# Shaping a minibinder against a Sodalis ANR family regulator

Our target is an ANR family transcriptional regulator from Sodalis, or possibly one domain of it. The site we are looking at is largely helical, with aromatic side chains set among charged ones.

Here is the target: MKNMKYFIEALLAKTLERNREFAEAAVQWGKAAKQAKSPHNMGWALTRKDYCKSCLRNGWMQRN

And here is our starting minibinder, 85 residues long: GALPANAQEQPVFVEEEHVAEVRREAERLAGRLRFVSARRKSPGSGEFVVRLLQVDRPALVALLAALPPEVIEGPDPEDADELDD

Predicted complex (target, then binder):
């Protein structure tokens, strides 16, 4: 069965991230991780969450 | 580089034009992350499934930070969620 809840939450998180709304994107990736059933999807979502938090802390996307 | 036995595998999707760059950046993180394989997702697809083996999540975050944000994408829900039943 396809996990559409994960897909929708991850898509929203990706959209926020692309708009450089990293705080909101990190929260949304966390929501996607909670919907993931696959270890690969859960691991990916948590990785993107941490990446977004790093962007906030370091200003990565704002300074490049 | 050798990784511990508890290293985690993460499949990701990468367009063909970016695979070499992803490989190069992963090699700079040897000891924490390894580029295991790259296989075309399907015949005629410009997208590759790249399998990465990582010590921890910060290793993969470091790879993502070294590349433009659109280069590496997560697993396709249809392909990656087959074990989610």
């Amino acid at each position: 069965m396809k996990n559409m809840k994960y897909f929708i939450e991850a898509l929203l998180a990706k959209t926020l991230e692309r708009n450089r709304e990293f705080a909101e994107a990190a929260v949304q990736w966390g929501k996607a991780a909670k919907q993931a059933k696959s270890p690969h999807n859960m691991g990916w979502a948590l990785t993107r969450k941490d990446y977004c938090k790093s962007c906030l802390r370091n200003g990565w996307m704002q300074r490049n | 580089g050798a990784l511990p036995a508890n290293a985690q595998e993460q499949p990701v999707f990468v367009e063909e034009e970016h695979v070499a760059e992803v490989r190069r950046e992963a090699e700079r993180l040897a000891g924490r992350l390894r580029f295991v394989s790259a296989r075309r997702k399907s015949p005629g697809s410009g997208e590759f499934v790249v399998r990465l083996l990582q010590v921890d999540r910060p290793a993969l975050v470091a790879l993502l930070a070294a590349l433009p944000p659109e280069v590496i994408e997560g697993p396709d829900p249809e392909d990656a969620d087959e074990l989610d039943d």

At the outset, the binder's second helix lays Arg57, Leu60, Val61 and Leu64 along the target's stretch from Trp44 to Tyr51. Its first strand meets target His40 and Trp44, and its third helix reaches the target's N-terminal end.

All the structures and effects on binding here are computed by a predictive model, and none is measured. We compare each variant with the best design so far, which we call the reference.

## Q8R

We begin with Q8R, which is predicted to be harmless, with no real gain either. Binder position 8 lies in the first strand, where neither glutamine nor arginine keeps a contact with the target, so the added charge appears to have no partner. Elsewhere, binder Pro69 picks up target Arg63. The starting design remains our reference.

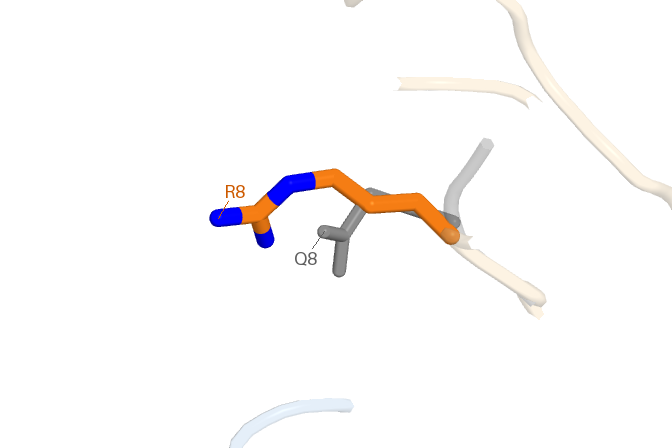
Q8R, with the old side chain gray and the new one orange; target residues, blue in these close-ups, are too distant to be drawn here. In every panel, a dashed line is a polar contact in that particular model; the description keeps to bonds found in a majority of the models.

## L64W/D84E/D85V

With L64W/D84E/D85V, predicted affinity is far lower. In the reference, binder Leu64 sits against target Trp44, Arg48 and Tyr51. Out on the binder's tail, Asp84 only grazes target Lys37, and Asp85 has no lasting partner. The variant cannot be placed reliably on the target. Tryptophan may be too bulky for the leucine's space, but we cannot separate that from the tail substitutions.

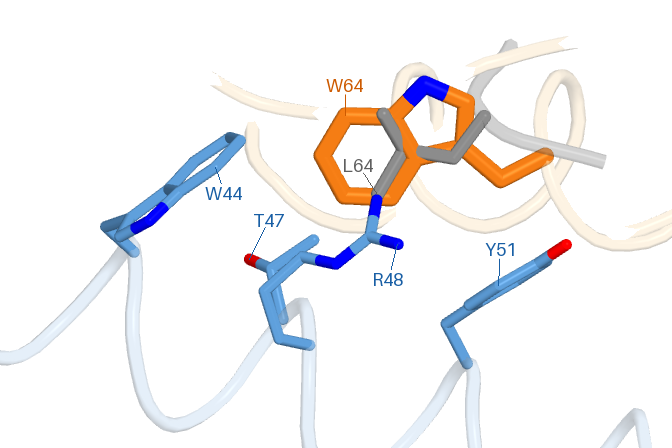
L64W among target Trp44, Thr47, Arg48 and Tyr51.

## V12N/E73D/D81L

V12N/E73D/D81L is predicted to be very harmful. Each original binder residue has a job: Val12 touches target Trp44, Glu73 forms a salt bridge from a loop to target Lys14, and Asp81 in the third helix hydrogen-bonds to target Asn41. The substitutions make the first polar, shorten the second and strip the third of its hydrogen-bonding group. Any of these could explain why no dependable complex emerges.

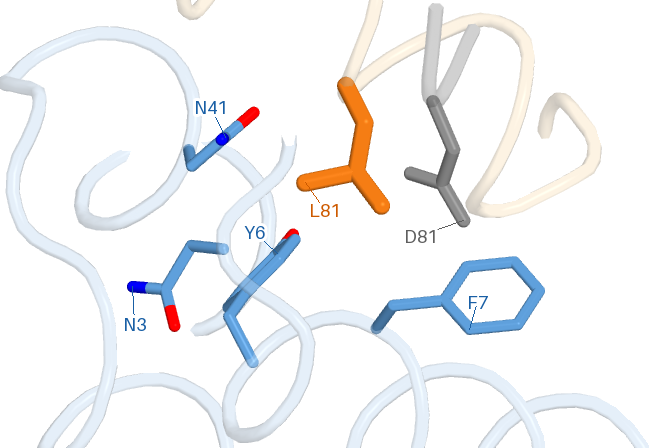
D81L with target Asn3, Tyr6, Phe7 and Asn41, the old binder overlaid on the new pose.

## L60N/V61E/A65P

Within the second helix, L60N/V61E/A65P is predicted to impair binding severely. Binder Leu60 and Val61 normally rest on target Thr47, while Val61 and, faintly, Ala65 reach target Tyr51. Now hydrophobic side chains become polar or charged, and the helix must accommodate a proline, which lacks the backbone hydrogen a helix relies on. The binder's position becomes uncertain, and the blame may be shared.

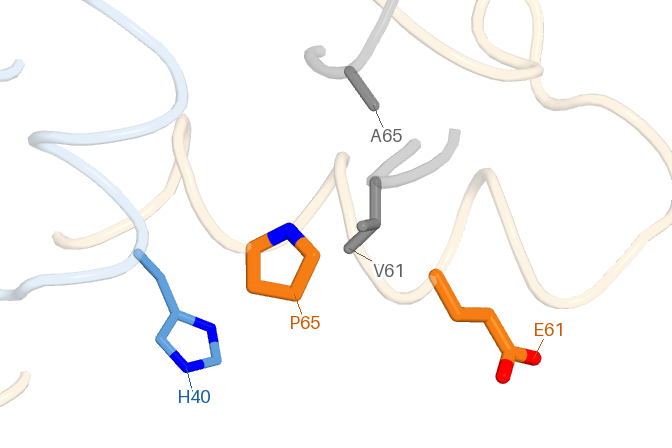
V61E and A65P with target His40, the old binder overlaid on the new pose.

## R57Q

The single substitution R57Q lowers predicted affinity. Binder Arg57, in the second helix, lies across target Leu46 and Thr47 and makes a salt bridge with target Asp50. Glutamine is shorter and neutral, so losing that charge pair is a reasonable explanation, although the new complex is too uncertain for us to read its contacts.

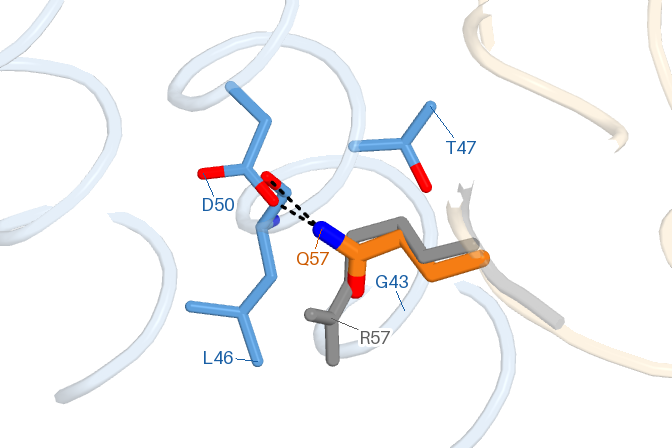
R57Q beside target Gly43, Leu46, Thr47 and Asp50.

## A65L

A65L is predicted to be helpful. Alanine at this spot in the binder's second helix hardly reaches target Tyr51, whereas leucine settles against both Tyr51 and Ser54. The likely reading is that a longer hydrophobic side chain covers surface the methyl group leaves open, while still suiting a helix. We carry Leu65 forward in a new reference.

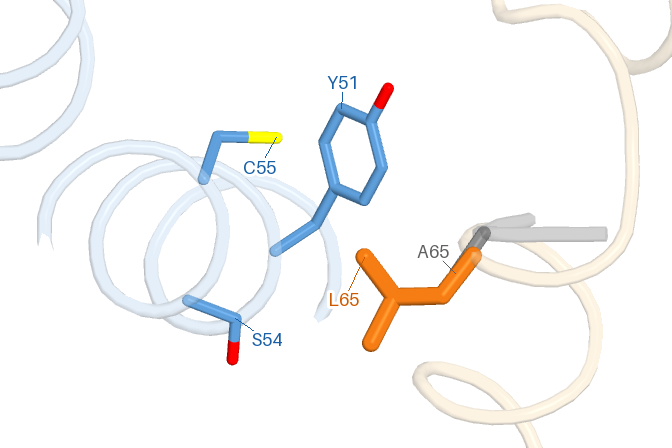
A65L beside target Tyr51, Ser54 and Cys55.

## P68I

In the loop after that helix, P68I is predicted to impair binding. Neither proline nor isoleucine holds a contact here, but their neighbours rearrange. Binder Pro69 gains target Arg48 and Tyr51, and binder Glu70 gains target Arg18, while binder Leu64 loses target Trp44. Perhaps proline's rigidity helps seat the adjoining helix. Notice that new contacts need not mean a better design.

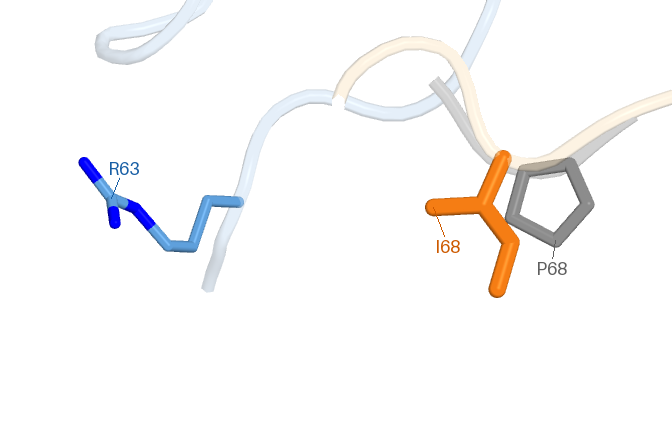
P68I with target Arg63.

## L64Q

For L64Q, predicted affinity is lower. Glutamine keeps the leucine's neighbours, target Trp44, Arg48 and Tyr51, and even adds a hydrogen bond to Arg48. The contacts alone do not explain the loss. One inference is that taking an amide out of water and placing it between aromatic rings costs more than the hydrogen bond repays. Leu64 stays.

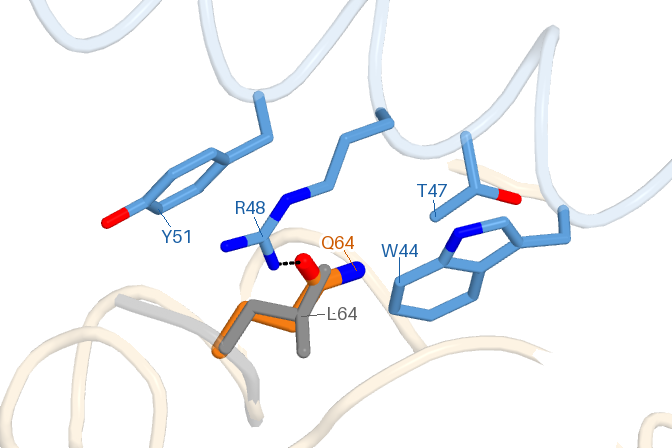
L64Q among target Trp44, Thr47, Arg48 and Tyr51.

## L65T/I72D/D84Y

L65T/I72D/D84Y brings a large drop in predicted affinity. In the reference, binder Leu65 covers target Tyr51 and Ser54, binder Ile72 leans on target Trp44, and binder Asp84 meets target Lys37. The variant has no trustworthy placement. Threonine is shorter and less comfortable in a helix, and aspartate brings a charge to a hydrophobic contact. Both are plausible liabilities, but neither is isolated from the new tyrosine in the tail.

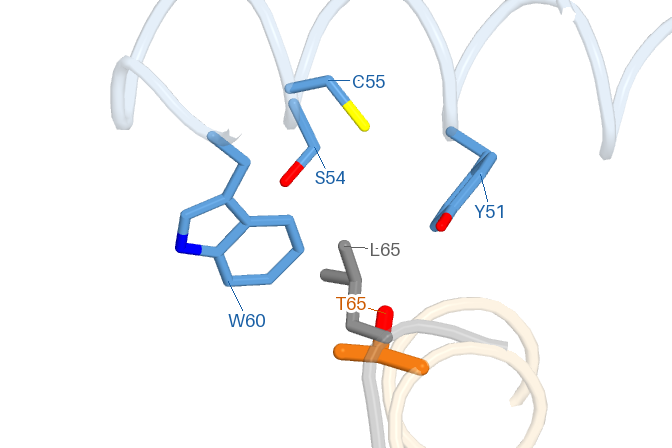
L65T with target Tyr51, Ser54, Cys55 and Trp60.

## P68Y

P68Y is predicted to be strongly harmful. Binder Pro68 has no persistent target contact to lose, yet with tyrosine the model cannot settle on a complex. Since isoleucine also does worse here, we might infer that proline matters through the shape it gives the loop. We keep it.

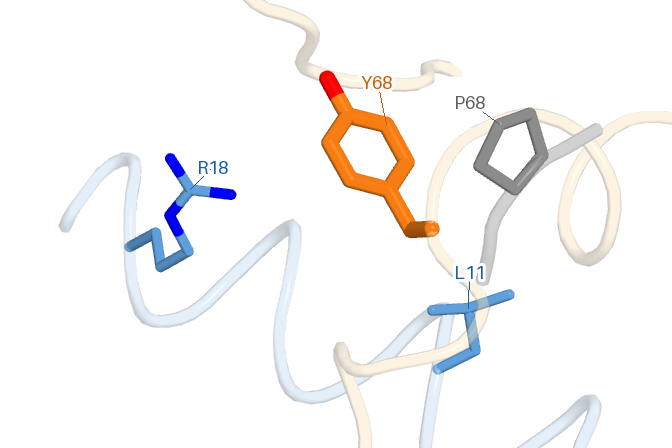
P68Y with target Leu11 and Arg18, the old binder overlaid on the new pose.

## Q10V

Back in the first strand, Q10V leaves predicted affinity about the same. Binder Gln10 hydrogen-bonds to the backbone of target His40 and Trp44 and lies against Trp44. Valine gives all that up, and binder Val12 loses Trp44 as well. These contacts apparently contribute little overall, perhaps because water is a good substitute for the hydrogen bonds. The reference keeps Gln10.

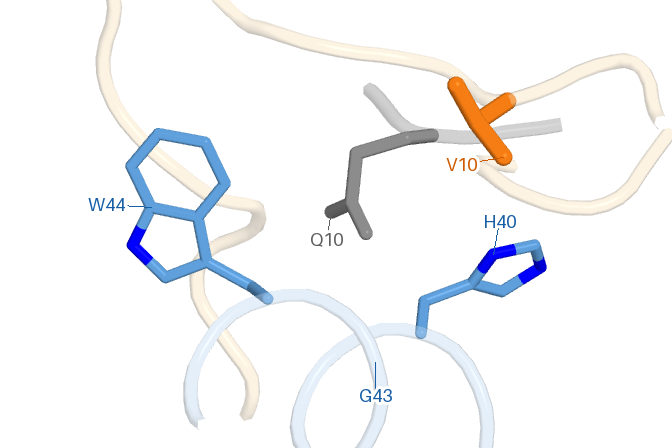
Q10V near target His40, Gly43 and Trp44.

## E82D

E82D, in the third helix, is predicted to improve binding. Neither acid engages the target steadily, so the effect looks indirect. Nearby, binder Pro75 gains target His40, and binder Asp76 and Glu78 gain backbone-mediated hydrogen bonds with target Asn41 and Asn3, respectively. Meanwhile binder Glu78 leaves target Phe7, and binder Asp81 leaves target Asn3. The shorter side chain may let this segment settle differently. Asp82 joins Leu65 in the reference.

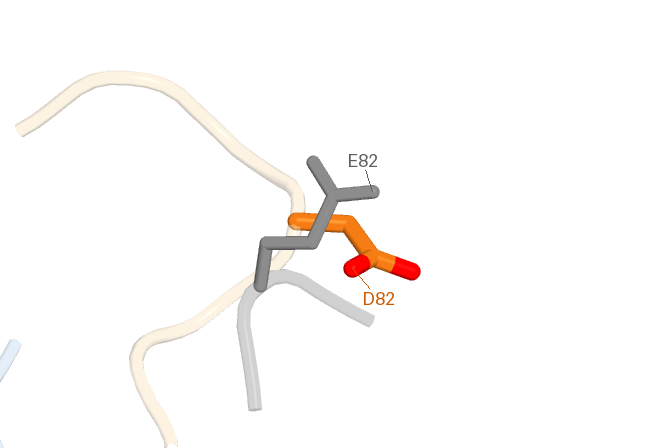
E82D, the old binder overlaid on the new pose, with no target residue near enough to draw.

## L64K

L64K is predicted to be harmful. Binder Leu64 currently touches target Trp44 and Tyr51. Lysine keeps Tyr51, loses Trp44 and brings its positive charge close to target Arg48. The binder also shifts, giving up the contacts just gained by its Pro75 and Asp76 while making others. Repulsion probably contributes, but together with glutamine, this suggests a broader preference for a nonpolar side chain here.

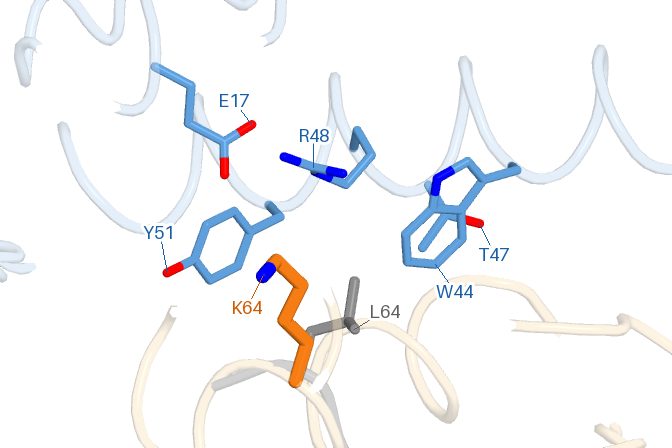
L64K among target Glu17, Trp44, Thr47, Arg48 and Tyr51.

## R57Q with Leu65 and Asp82

On this reference, R57Q is predicted to impair binding, as it does on the starting design. This time we can read the contacts. Glutamine stays against target Leu46 and Thr47 and hydrogen-bonds to the Leu46 backbone and to Asp50. What disappears is the salt bridge, which suggests that neutral hydrogen bonds do not replace the charge pair in this arrangement.

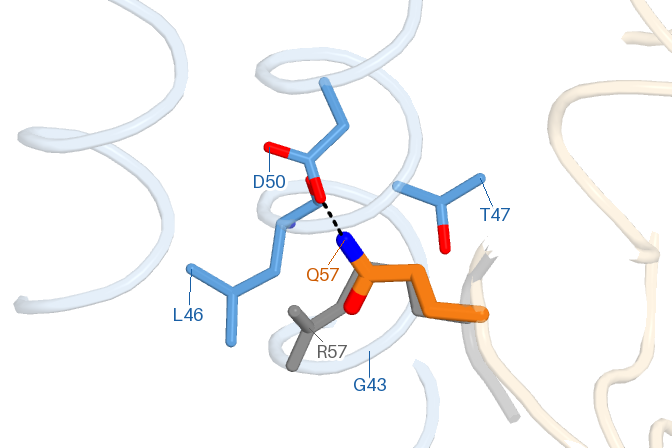
R57Q with target Gly43, Leu46, Thr47 and Asp50.

## L67F/P75I/D79E

With L67F/P75I/D79E, predicted affinity is far higher. In the binder's loop, Leu67 has no regular partner, while Phe67 makes a backbone hydrogen bond to target Tyr51. The other positions actually let go. Binder Pro75 touches target His40 and Trp44, and binder Asp79, in the third helix, hydrogen-bonds to target Asn3, Asn41 and the backbone of Lys37 and Ser38. Neither replacement keeps a steady contact.

So where might the gain come from? The whole binder shifts. Its Glu25, in the first helix, forms a salt bridge with target Arg63, and its Leu65 backbone pairs with that of target Met61. Some contacts go, including the salt bridge from binder Arg57 to target Asp50. The new seating plausibly explains the gain, though this variant cannot credit any one substitution. All three enter the reference.

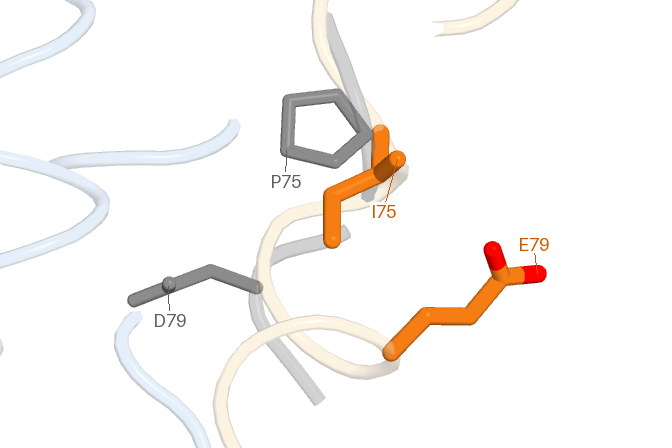
D79E and P75I, the old binder overlaid on the new pose, with no target residue near enough to draw.

## E79D

E79D, which restores the original aspartate, makes predicted affinity far lower. Neither residue holds on to the target here. Binder Asp82 gains target Lys37, and binder Glu25 loses its packing against target Arg63, but that hardly explains so large an effect. This reversal does isolate Glu79 as important in this background. Perhaps glutamate's greater liking for helices is involved. We retain it.

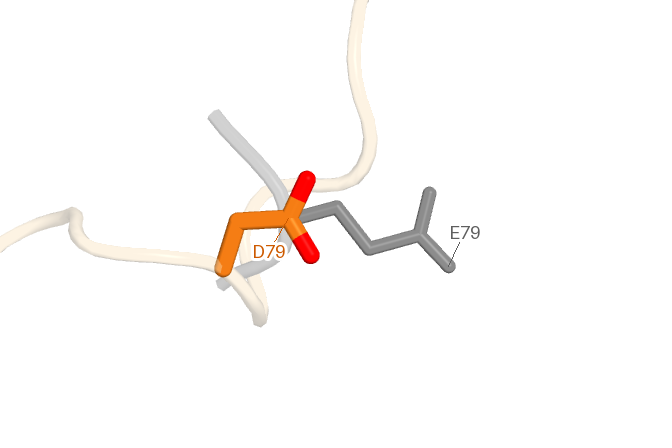
E79D, with no target residue near enough to draw.

## P69I

P69I is predicted to impair binding greatly. In the reference, this binder loop proline nestles among target Glu17, Arg20, Phe22, Tyr51 and Trp60, with a backbone hydrogen bond to target Arg48. With isoleucine, no reliable arrangement is found. The compact ring probably both fits this partly aromatic pocket and holds the backbone in place, which a branched side chain may not manage. Pro69 stays.

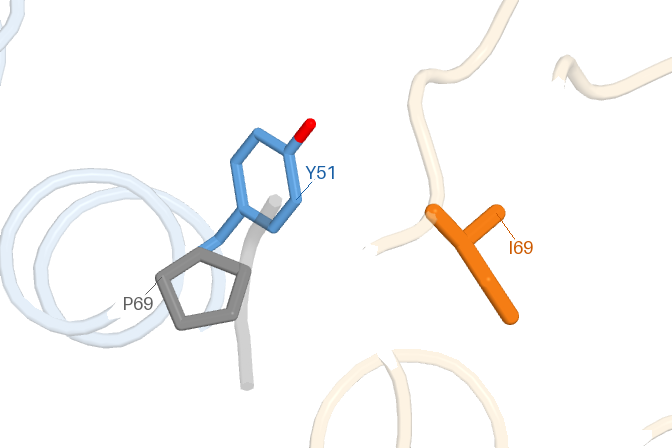
P69I with target Tyr51, the old binder overlaid on the new pose.

## A65L/L67F/P75I/D79E/E82D

Our best design overall carries A65L/L67F/P75I/D79E/E82D. Its predicted affinity is far higher than the starting design's, and its interface is modelled with confidence.

Here is its sequence: GALPANAQEQPVFVEEEHVAEVRREAERLAGRLRFVSARRKSPGSGEFVVRLLQVDRPALVALLLAFPPEVIEGIDPEEADDLDD

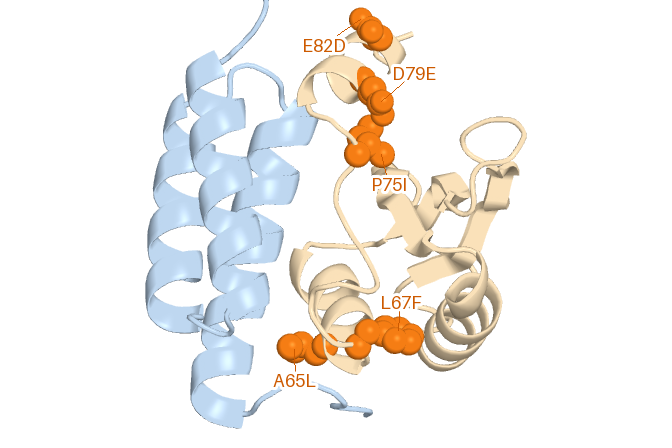
The whole final complex, with the target pale blue, the binder pale orange and side chains that differ from the start as orange spheres.

So what does this target want from a binder? The predictions favor a hydrophobic helix face, with binder Leu60 and Val61 on target Thr47, binder Leu64 against target Trp44 and Tyr51, and binder Leu65 reaching target Tyr51 and Ser54. At binder position 57 they prefer arginine to glutamine, although both comparisons precede the shift that removes its salt bridge.

Beyond the helix, they favor prolines in the binder's loop: Pro68 against target Trp60, and Pro69 in the pocket by target Phe22, Tyr51 and Trp60. Binder Glu25 and Glu70 pair with target Arg63 and Arg20, respectively, though neither acid is tested by substitution. Glu79 and Asp82 are preferred in the binder even without steady contacts, while its Phe67 and Ile75 are supported only as part of a group.

The predictions argue against a polar or positive side chain at binder position 64, against replacing either of those loop prolines, and against shortening Glu79. Combinations that put polar residues at hydrophobic contacts also fare badly. What they favor is nonpolar coverage of the target's aromatic residues, and an extra hydrogen bond is no reason to give that up.